# Shaping a minibinder for human alpha-fetoprotein

The target is an albumin domain of human alpha-fetoprotein: KELRESSLLNQHACAVMKNFGTRTFQAITVTKLSQKFTKVNFTEIQKLVLDVAHVHEHCCRGDVLDCLQDGEKIMSYICSQQDTLSNKITECCKLTTLERGQCIIHAENDEKPEGLSPNLNRFLGDRDFNQFSSGEKNIFLASFVHEYSRRHPQLAVSVILRVAKGYQELLEKCFQTENPLECQDKGEEELQ

The starting binder has 64 residues: MSKELQEILNDMKELAEILKKELEELKRENKKDDPEYQLRLRIVAFMYFMITMSIEYFEDAIKQ

Predicted starting complex, target first:
């Protein structure tokens, strides 16, 4: 009986990861968590993103008890850090381990920090994006998604990801020009 | 791509309703002293949590 339900969990987790792929799944998770926990910095968001992705990959591989324990640990961590993550999950964290995950998913997003700049003008600056390693590009673009998402908690993930792709393409173009900063200024205006 | 995502989303919503009903039935029976029952309760609750999160991901991915 538990074996049948365990098989459904494996199939679901695998289907999610297969349909998005690891990179897209992580980008969606960065977006959603950055919109929910708008006051949290990128380092903390990325830690949660990697933990969420790990749970999905672990559940896909079929060790159901271990993946269940991993998922419960993430929820315990979130509630242990609620003071820094969001004041919108206080009541959720008083619920049982059976109920708090649903509560947290449906909790409203935190409010944007006061004084948060509405624009990400020259987010990269004059660093040459085309000289970044593949890993450096991925981390940088994830940080852009984080900063953009926390400024736009009302936008759909698909919109955020299109903006991020447009920004990546803009950077690749601009650092082939003689005036990359001017190129960025014009292109970033169009993204907004 | 949105057609395939919509089909997956519909399948997840159907599974979510099944899991929700099963979770409610397990909570109603309330066999606190049966470890196998409590483990099943944890697994079904976790599956429902996972599917709920996935539904939000897929719905947002389809939106324009």
């Amino acid at each position: 009986k538990e074996l049948r339900e365990s098989s459904l969990l494996n199939q679901h987790a695998c289907a999610v990861m297969k349909n998005f792929g690891t990179r897209t799944f992580q980008a969606i998770t960065v977006t959603k968590l950055s919109q929910k926990f708008t006051k949290v910095n990128f380092t903390e968001i990325q830690k949660l993103v990697l933990d969420v992705a790990h749970v999905h990959e672990h559940c896909c591989r079929g060790d159901v008890l271990d993946c269940l324990q991993d998922g419960e640990k993430i929820m315990s961590y979130i509630c242990s850090q609620q003071d820094t993550l969001s004041n919108k999950i206080t009541e959720c964290c008083k619920l049982t381990t059976l109920e708090r995950g649903q509560c947290i998913i449906h909790a409203e997003n935190d409010e944007k920090p006061e004084g948060l700049s509405p624009n990400l003008n020259r987010f990269l600056g004059d660093r040459d994006f085309n000289q970044f390693s593949s890993g450096e590009k991925n981390i940088f673009l994830a940080s852009f998604v984080h900063e953009y998402s926390r400024r736009h908690p009302q936008l759909a993930v698909s919109v955020i990801l299109r903006v991020a792709k447009g920004y990546q393409e803009l950077l690749e173009k601009c650092f082939q020009t003689e005036n990359p900063l001017e190129c960025q200024d014009k292109g970033e205006e169009e993204l907004q | 791509m949105s057609k395939e995502l919509q089909e997956i989303l519909n399948d997840m919503k159907e599974l979510a309703e099944i899991l929700k009903k099963e979770l409610e039935e397990l909570k109603r029976e309330n066999k606190k002293d049966d470890p196998e029952y409590q483990l099943r309760l944890r697994i079904v609750a976790f599956m429902y949590f996972m599917i709920t999160m996935s539904i939000e991901y897929f719905e947002d991915a389809i939106k324009q």

The site is mostly helical. The binder's second helix lies across nonpolar target residues such as Leu9, Val55, Leu68 and Ile105, with polar Lys32, His56 and Gln102 among them. Its first helix adds contacts around the target's His12 and Phe20.

Every structure and outcome here is computed, so the verdicts reflect predicted interface quality and no measured affinity. Each variant is built on the best design so far, called the current lead, and compared with it.

## 1. E36D, Q38M and F49Q

What do these three mutations do to the starting design? They leave predicted affinity about the same. The binder's Phe49 rests against the target's Met75, Gly101 and Ile105. Gln49 gives up Met75 but hydrogen-bonds to the backbone of target Leu98, suggesting that a polar group can serve here. Binder position 38 makes no lasting contact either way.

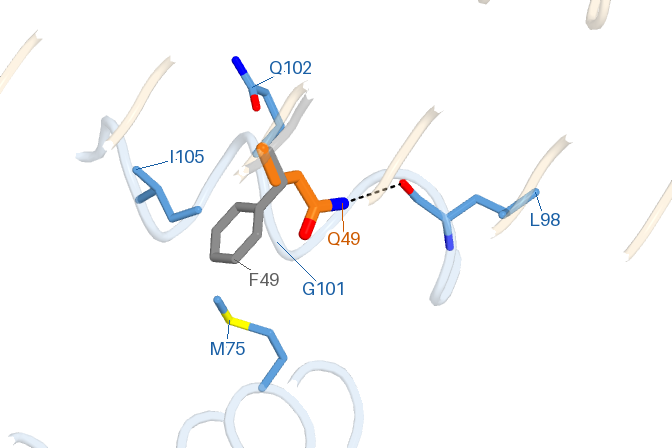
F49Q, with the old side chain gray, the new one orange, and target residues including Met75, Leu98 and Ile105 blue. Here and below, any dashes link polar atoms that lie close in one sampled model; the text counts only contacts that most of the models share.

## 2. E36K and Y57V

How does the start fare with a charge reversal at 36 and a smaller residue at 57? The modelled interface deteriorates. Lys36 removes a like-charge pairing with target Glu2 but finds no stable partner. Val57 touches the target's Phe25 and Ile28, where tyrosine lies against Thr29 and Lys32. Either mutation could be responsible.

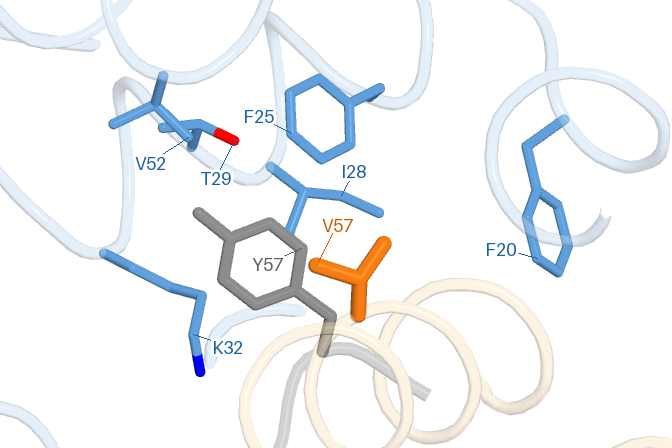
Y57V beside the target's Phe25, Ile28, Thr29 and Lys32.

## 3. M47F, T52F and Y57Q

What follows from two new phenylalanines and a glutamine? This variant scores far below the start. It cannot be placed reliably on the target, so its contacts are unknown. One possible cost is that Phe52 cannot reproduce the hydrogen bond from the binder's Thr52 side chain to target Gln102.

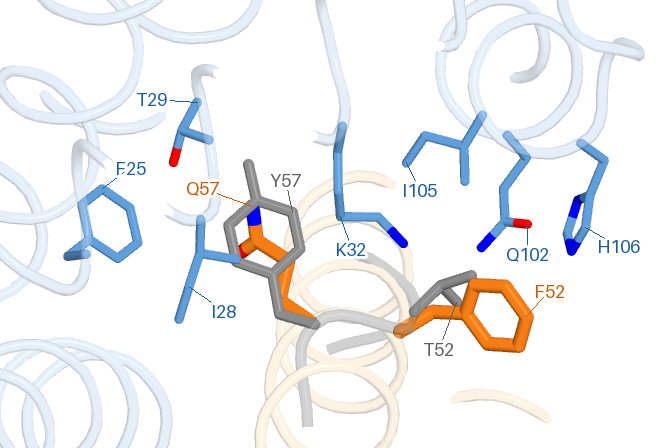
Y57Q and T52F, with target residues including Lys32, Gln102 and Ile105.

## 4. E22K, D60Q and K63S

What happens when one charge is reversed and two are removed? The combination is predicted to weaken binding. Lys22 gains a salt bridge to target Glu5, but sits near the target's positive Lys1, and binder Arg40 loses its own bridge to Glu5. Gln60 stays against target Val157, while Ser63 loses a backbone hydrogen bond to target Ser158.

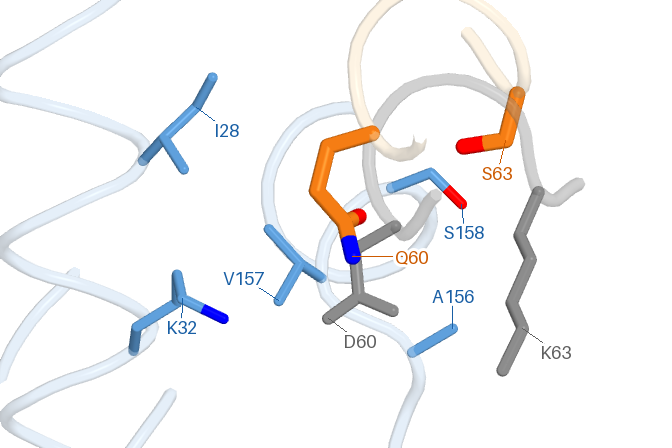
D60Q and K63S near the target's Lys32, Val157 and Ser158.

## 5. I51M and M53F

How does the site respond to two nonpolar swaps in the middle of the second helix? The modelled interface improves, and this variant becomes the current lead. Met51 touches target His12, as isoleucine does. Phe53 keeps methionine's contact with target Ile105 and also reaches Val52 and His56. The ring plausibly fills the space between them better, although its effect is not isolated.

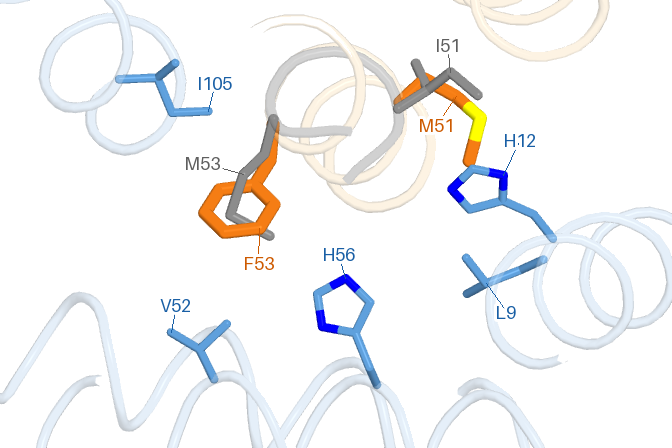
M53F and I51M among the target's His12, Val52, His56 and Ile105.

## 6. L5H, L15F and Y57T

What comes of replacing two first-helix leucines along with Tyr57? Predicted affinity is higher, and all three mutations join the current lead. Leu15 meets only target Leu8, whereas Phe15 spreads over Glu5, Leu8 and Leu9. Thr57 keeps target Lys32 and trades Thr29 and Leu33 for Ile28, while His5 retains target Asn19 and Phe20. Broader packing at 15 may contribute, but the gain belongs to the set.

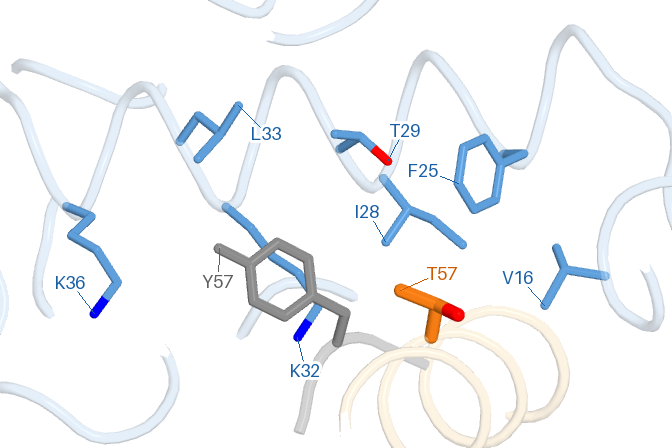
Y57T with the target's Ile28, Thr29, Lys32 and Leu33.

## 7. R40W, M50F and D60Q

Where do rings at 40 and 50, plus a neutral 60, leave the design? It scores slightly below the current lead. Phe50 adds target Ala13 to methionine's contacts. However, Trp40 gives up salt bridges to the target's Glu2 and Glu5, and Gln60 gives up one to Lys32. The added packing may not quite repay those losses.

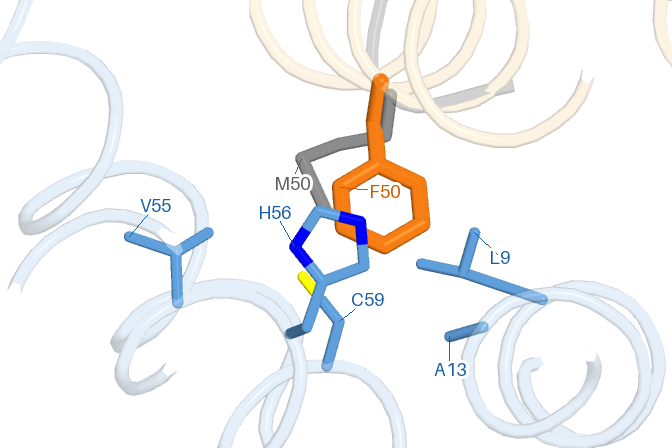
M50F beside the target's Ala13, Val55, His56 and Cys59.

## 8. Y48S, D60I and A61L

What if position 48 shrinks while 60 and 61 become more hydrophobic? Predicted affinity is lower. Leu61 extends from target Phe20 to Thr24 and Ile28, but Ile60 cannot pair with target Lys32. Ser48 only grazes target Gln102, where tyrosine both packs and makes a backbone hydrogen bond. The lost polar interactions may outweigh the new nonpolar ones.

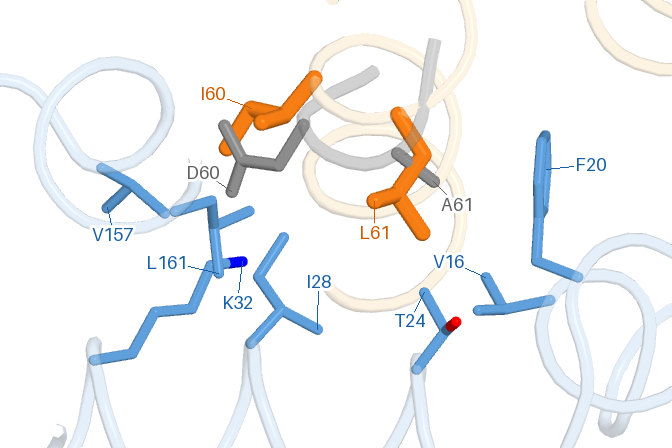
D60I and A61L near the target's Phe20, Thr24, Ile28 and Lys32.

## 9. A45R, M50Y and K63D

How do arginine, tyrosine and aspartate fare at these positions? The modelled interface deteriorates sharply. Arg45 gains a salt bridge to target Glu99, Tyr50 hydrogen-bonds to target His56 while leaving Val55, and Asp63 keeps a backbone bond to target Arg162. Binder Lys27 loses its bridge to Glu99. These contacts do not explain so large a drop, though tyrosine may be too bulky at 50.

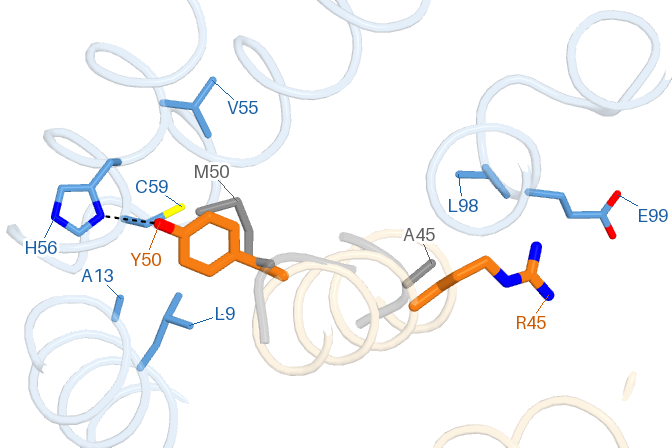
M50Y and A45R with the target's Val55, His56, Leu98 and Glu99.

## 10. F58M and Q64L

What do methionine at 58 and a terminal leucine change? Predicted affinity hardly moves. Met58 keeps the target's Val16 and Phe20 but lets go of Ala15 and Asn19. Leu64 touches target Ser158 as well as Leu161. Small losses and gains may cancel, and the current lead stays.

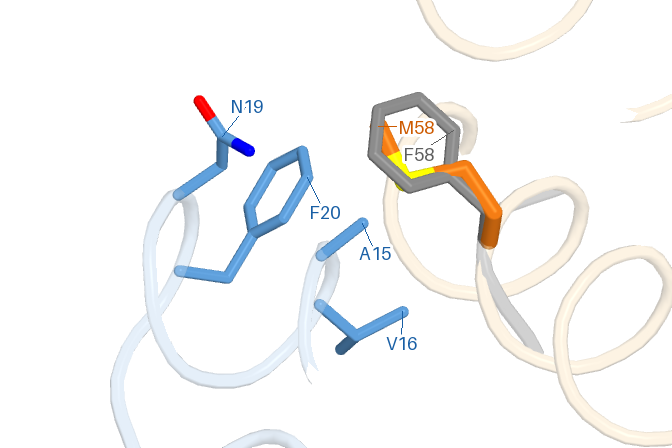
F58M beside the target's Ala15, Val16, Asn19 and Phe20.

## 11. I43T and D60N

What is the effect of a polar 43 and an uncharged 60? The variant scores about level with the current lead and is not kept. Thr43 loosens contact with the target's Val64 and Leu65. Asn60 loses the salt bridge to target Lys32, but binder Glu56 takes it up, which may compensate.

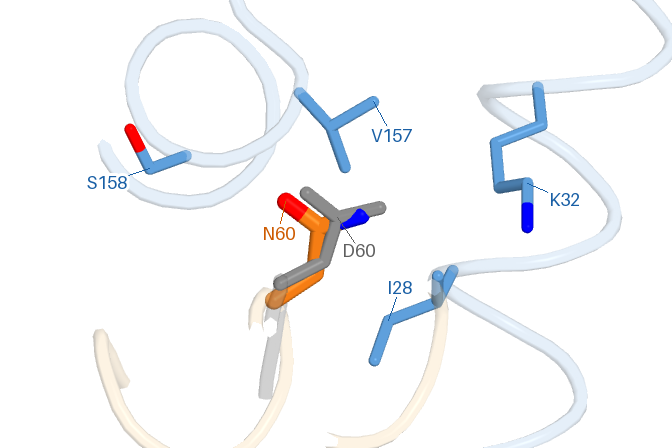
D60N with the target's Ile28, Lys32, Val157 and Ser158.

## 12. T52Y, T57L and I62L

What happens when two threonines grow and Ile62 becomes leucine? These mutations are predicted to weaken binding slightly. Tyr52 hydrogen-bonds to target His106 in place of Gln102. Leu57 reaches target Phe25 as binder Phe53 loses it, and Leu62 settles against target Phe20. The larger residues seem mostly to redistribute contacts.

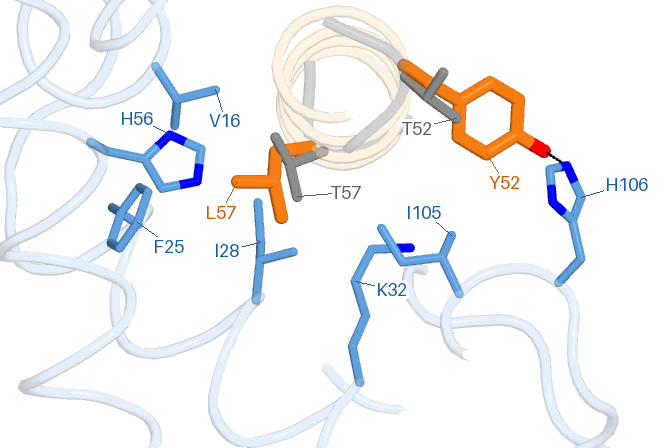
T57L and T52Y among the target's Phe25, Ile28, Ile105 and His106.

## 13. F15I, A45I and F53Q

How does the design fare with two rings replaced and a larger residue at 45? It scores below the current lead. Phe53 spans the target's Phe25, Lys32, Val52, His56 and Ile105, of which Gln53 retains only Ile105. Ile15 trades target Glu5 and Leu9 for His12, and Ile45 stays on target Leu98. Lost packing at 53 is a likely contributor.

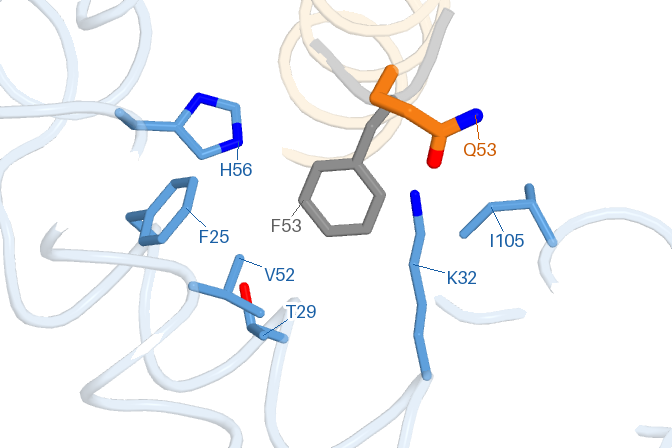
F53Q with the target's Phe25, Lys32, Val52, His56 and Ile105.

## 14. M12T, F15K and L41V

What comes of a more polar first helix, together with valine at 41? The modelled interface is about as good as before, so the current lead stands. Lys15 keeps only target Leu8, but Thr12 hydrogen-bonds to target His12 and binder Glu22 pairs with target Arg4. Val41 still meets target Leu98. The new polar contacts may offset the missing ring.

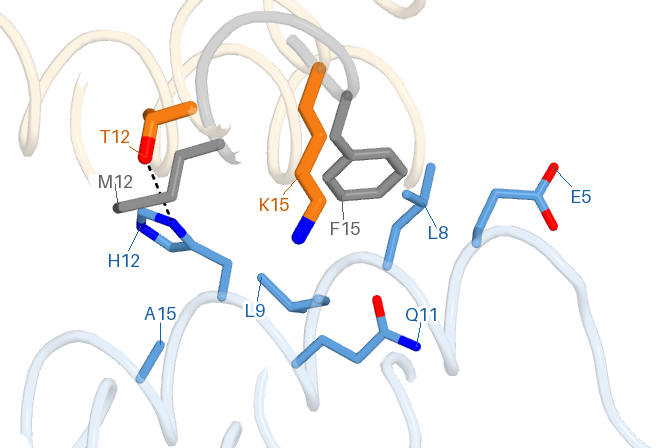
F15K and M12T near the target's Glu5, Leu8, Leu9 and His12.

## 15. K27I, F46L and F49N

What if Lys27 and two second-helix phenylalanines are replaced? Predicted affinity is essentially unchanged, and nothing is carried forward. Ile27 loses the bridge to target Glu99. Leu46 keeps target Leu68 but leaves Cys59, Cys67 and Gly71. Asn49 hydrogen-bonds to target Gln102, and binder Met50 gains target Leu9 and Ala13, perhaps balancing the losses.

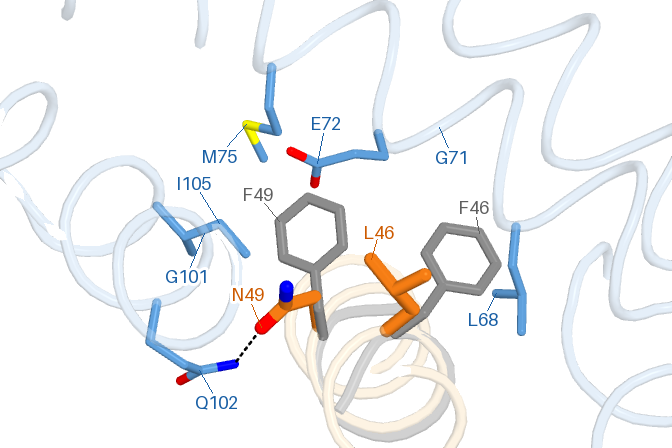
F46L and F49N beside the target's Leu68, Glu72, Gly101 and Gln102.

## 16. F15K, I62Y and Q64S

How does Lys15 fare alongside two mutations near the binder's end? This set is predicted to weaken binding. Lys15 again loses target Glu5 and Leu9, and Ser64 leaves target Leu161. Tyr62 hydrogen-bonds to target Asn19 and covers Phe20, which binder His5 no longer touches. Since F15K is tolerated in variant 14, its companions probably matter.

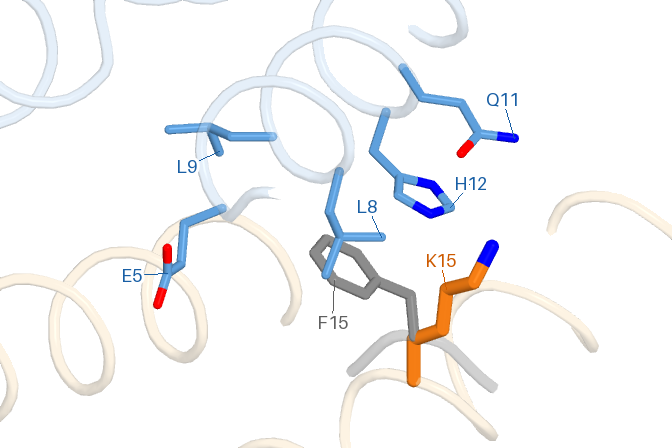
F15K with the target's Glu5, Leu8, Leu9 and His12.

## 17. F49N, M50V and Q64L

What do smaller residues at 49 and 50 bring, together with a terminal leucine? The variant scores slightly above the current lead and replaces it. Asn49 trades target Met75 for a hydrogen bond to Gln102. Val50 meets the target's Leu9 and Ala13 instead of Val55, His56 and Cys59, while binder Ser54 gains a hydrogen bond to the Ala13 backbone. Leu64 adds target Ile28 and Ser158. F49N and Q64L each appear in earlier neutral variants, which hints at Val50 or the combination.

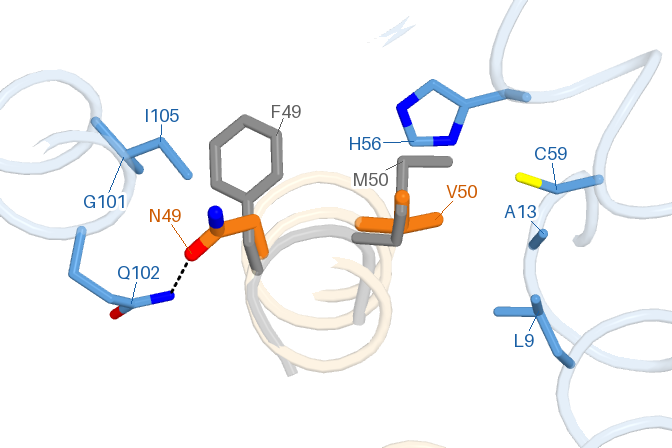
M50V and F49N among the target's Leu9, Ala13, His56 and Gln102.

## 18. S2K, S54Q and I62M

What results from longer side chains at 2, 54 and 62? Predicted affinity stays about level, and the current lead is retained. Gln54 keeps serine's hydrogen bonds to the target's Ala13 backbone and His56, and adds others to the backbone of Ala15 and Val16. Lys2 and Met62 make little or no contact. Burying an amide may cost as much as its extra bonds return.

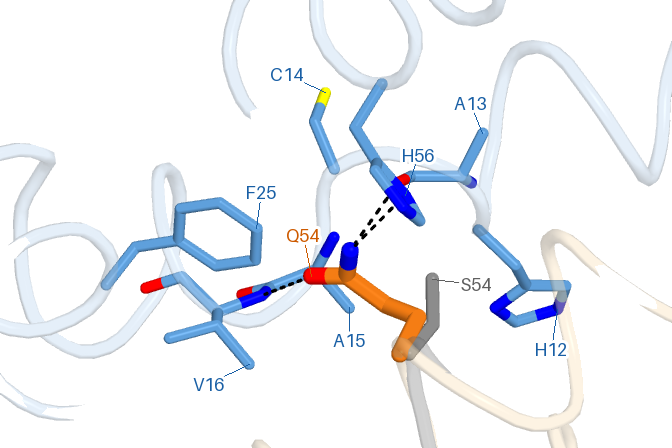
S54Q beside the target's Ala13, Ala15, Val16 and His56.

## The final design and what the target favors

The best design is variant 17, which scores far above the start and has a confidently predicted interface. It carries L5H, L15F, F49N, M50V, I51M, M53F, Y57T and Q64L.

Its sequence is: MSKEHQEILNDMKEFAEILKKELEELKRENKKDDPEYQLRLRIVAFMYNVMTFSIETFEDAIKL

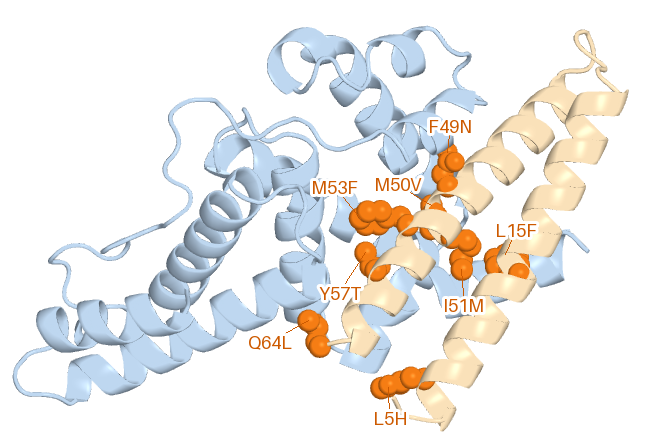
The final complex, with the target pale blue, the binder pale orange and side chains that differ from the start as orange spheres.

Because mutations always come in groups here, preferences at single positions are inferences. The predictions favor a second helix with Phe53 at its center, its ring against the target's Phe25, Val52 and His56. Around it they favor modest side chains: Val50 against target Leu9 and Ala13, Thr57 against target Ile28 and Lys32, and Asn49 and Thr52 hydrogen-bonding to target Gln102.

Farther out, the binder's Phe15, Phe46 and Phe58 cover nonpolar patches around the target's Leu8, Leu68 and Phe20 respectively, although each is replaced in some variant without a net predicted loss. The favored design also matches the site's charges, with binder Arg40, Arg42 and Lys27 facing target glutamates and binder Asp60 facing target Lys32.

The predictions lean against aromatic residues at binder positions 50 and 52, glutamine at 53, replacing Lys63, and removing the acid at 60 unless another pairs with target Lys32. They favor side chains sized to the space available, and an extra hydrogen bond or salt bridge does not reliably raise predicted affinity.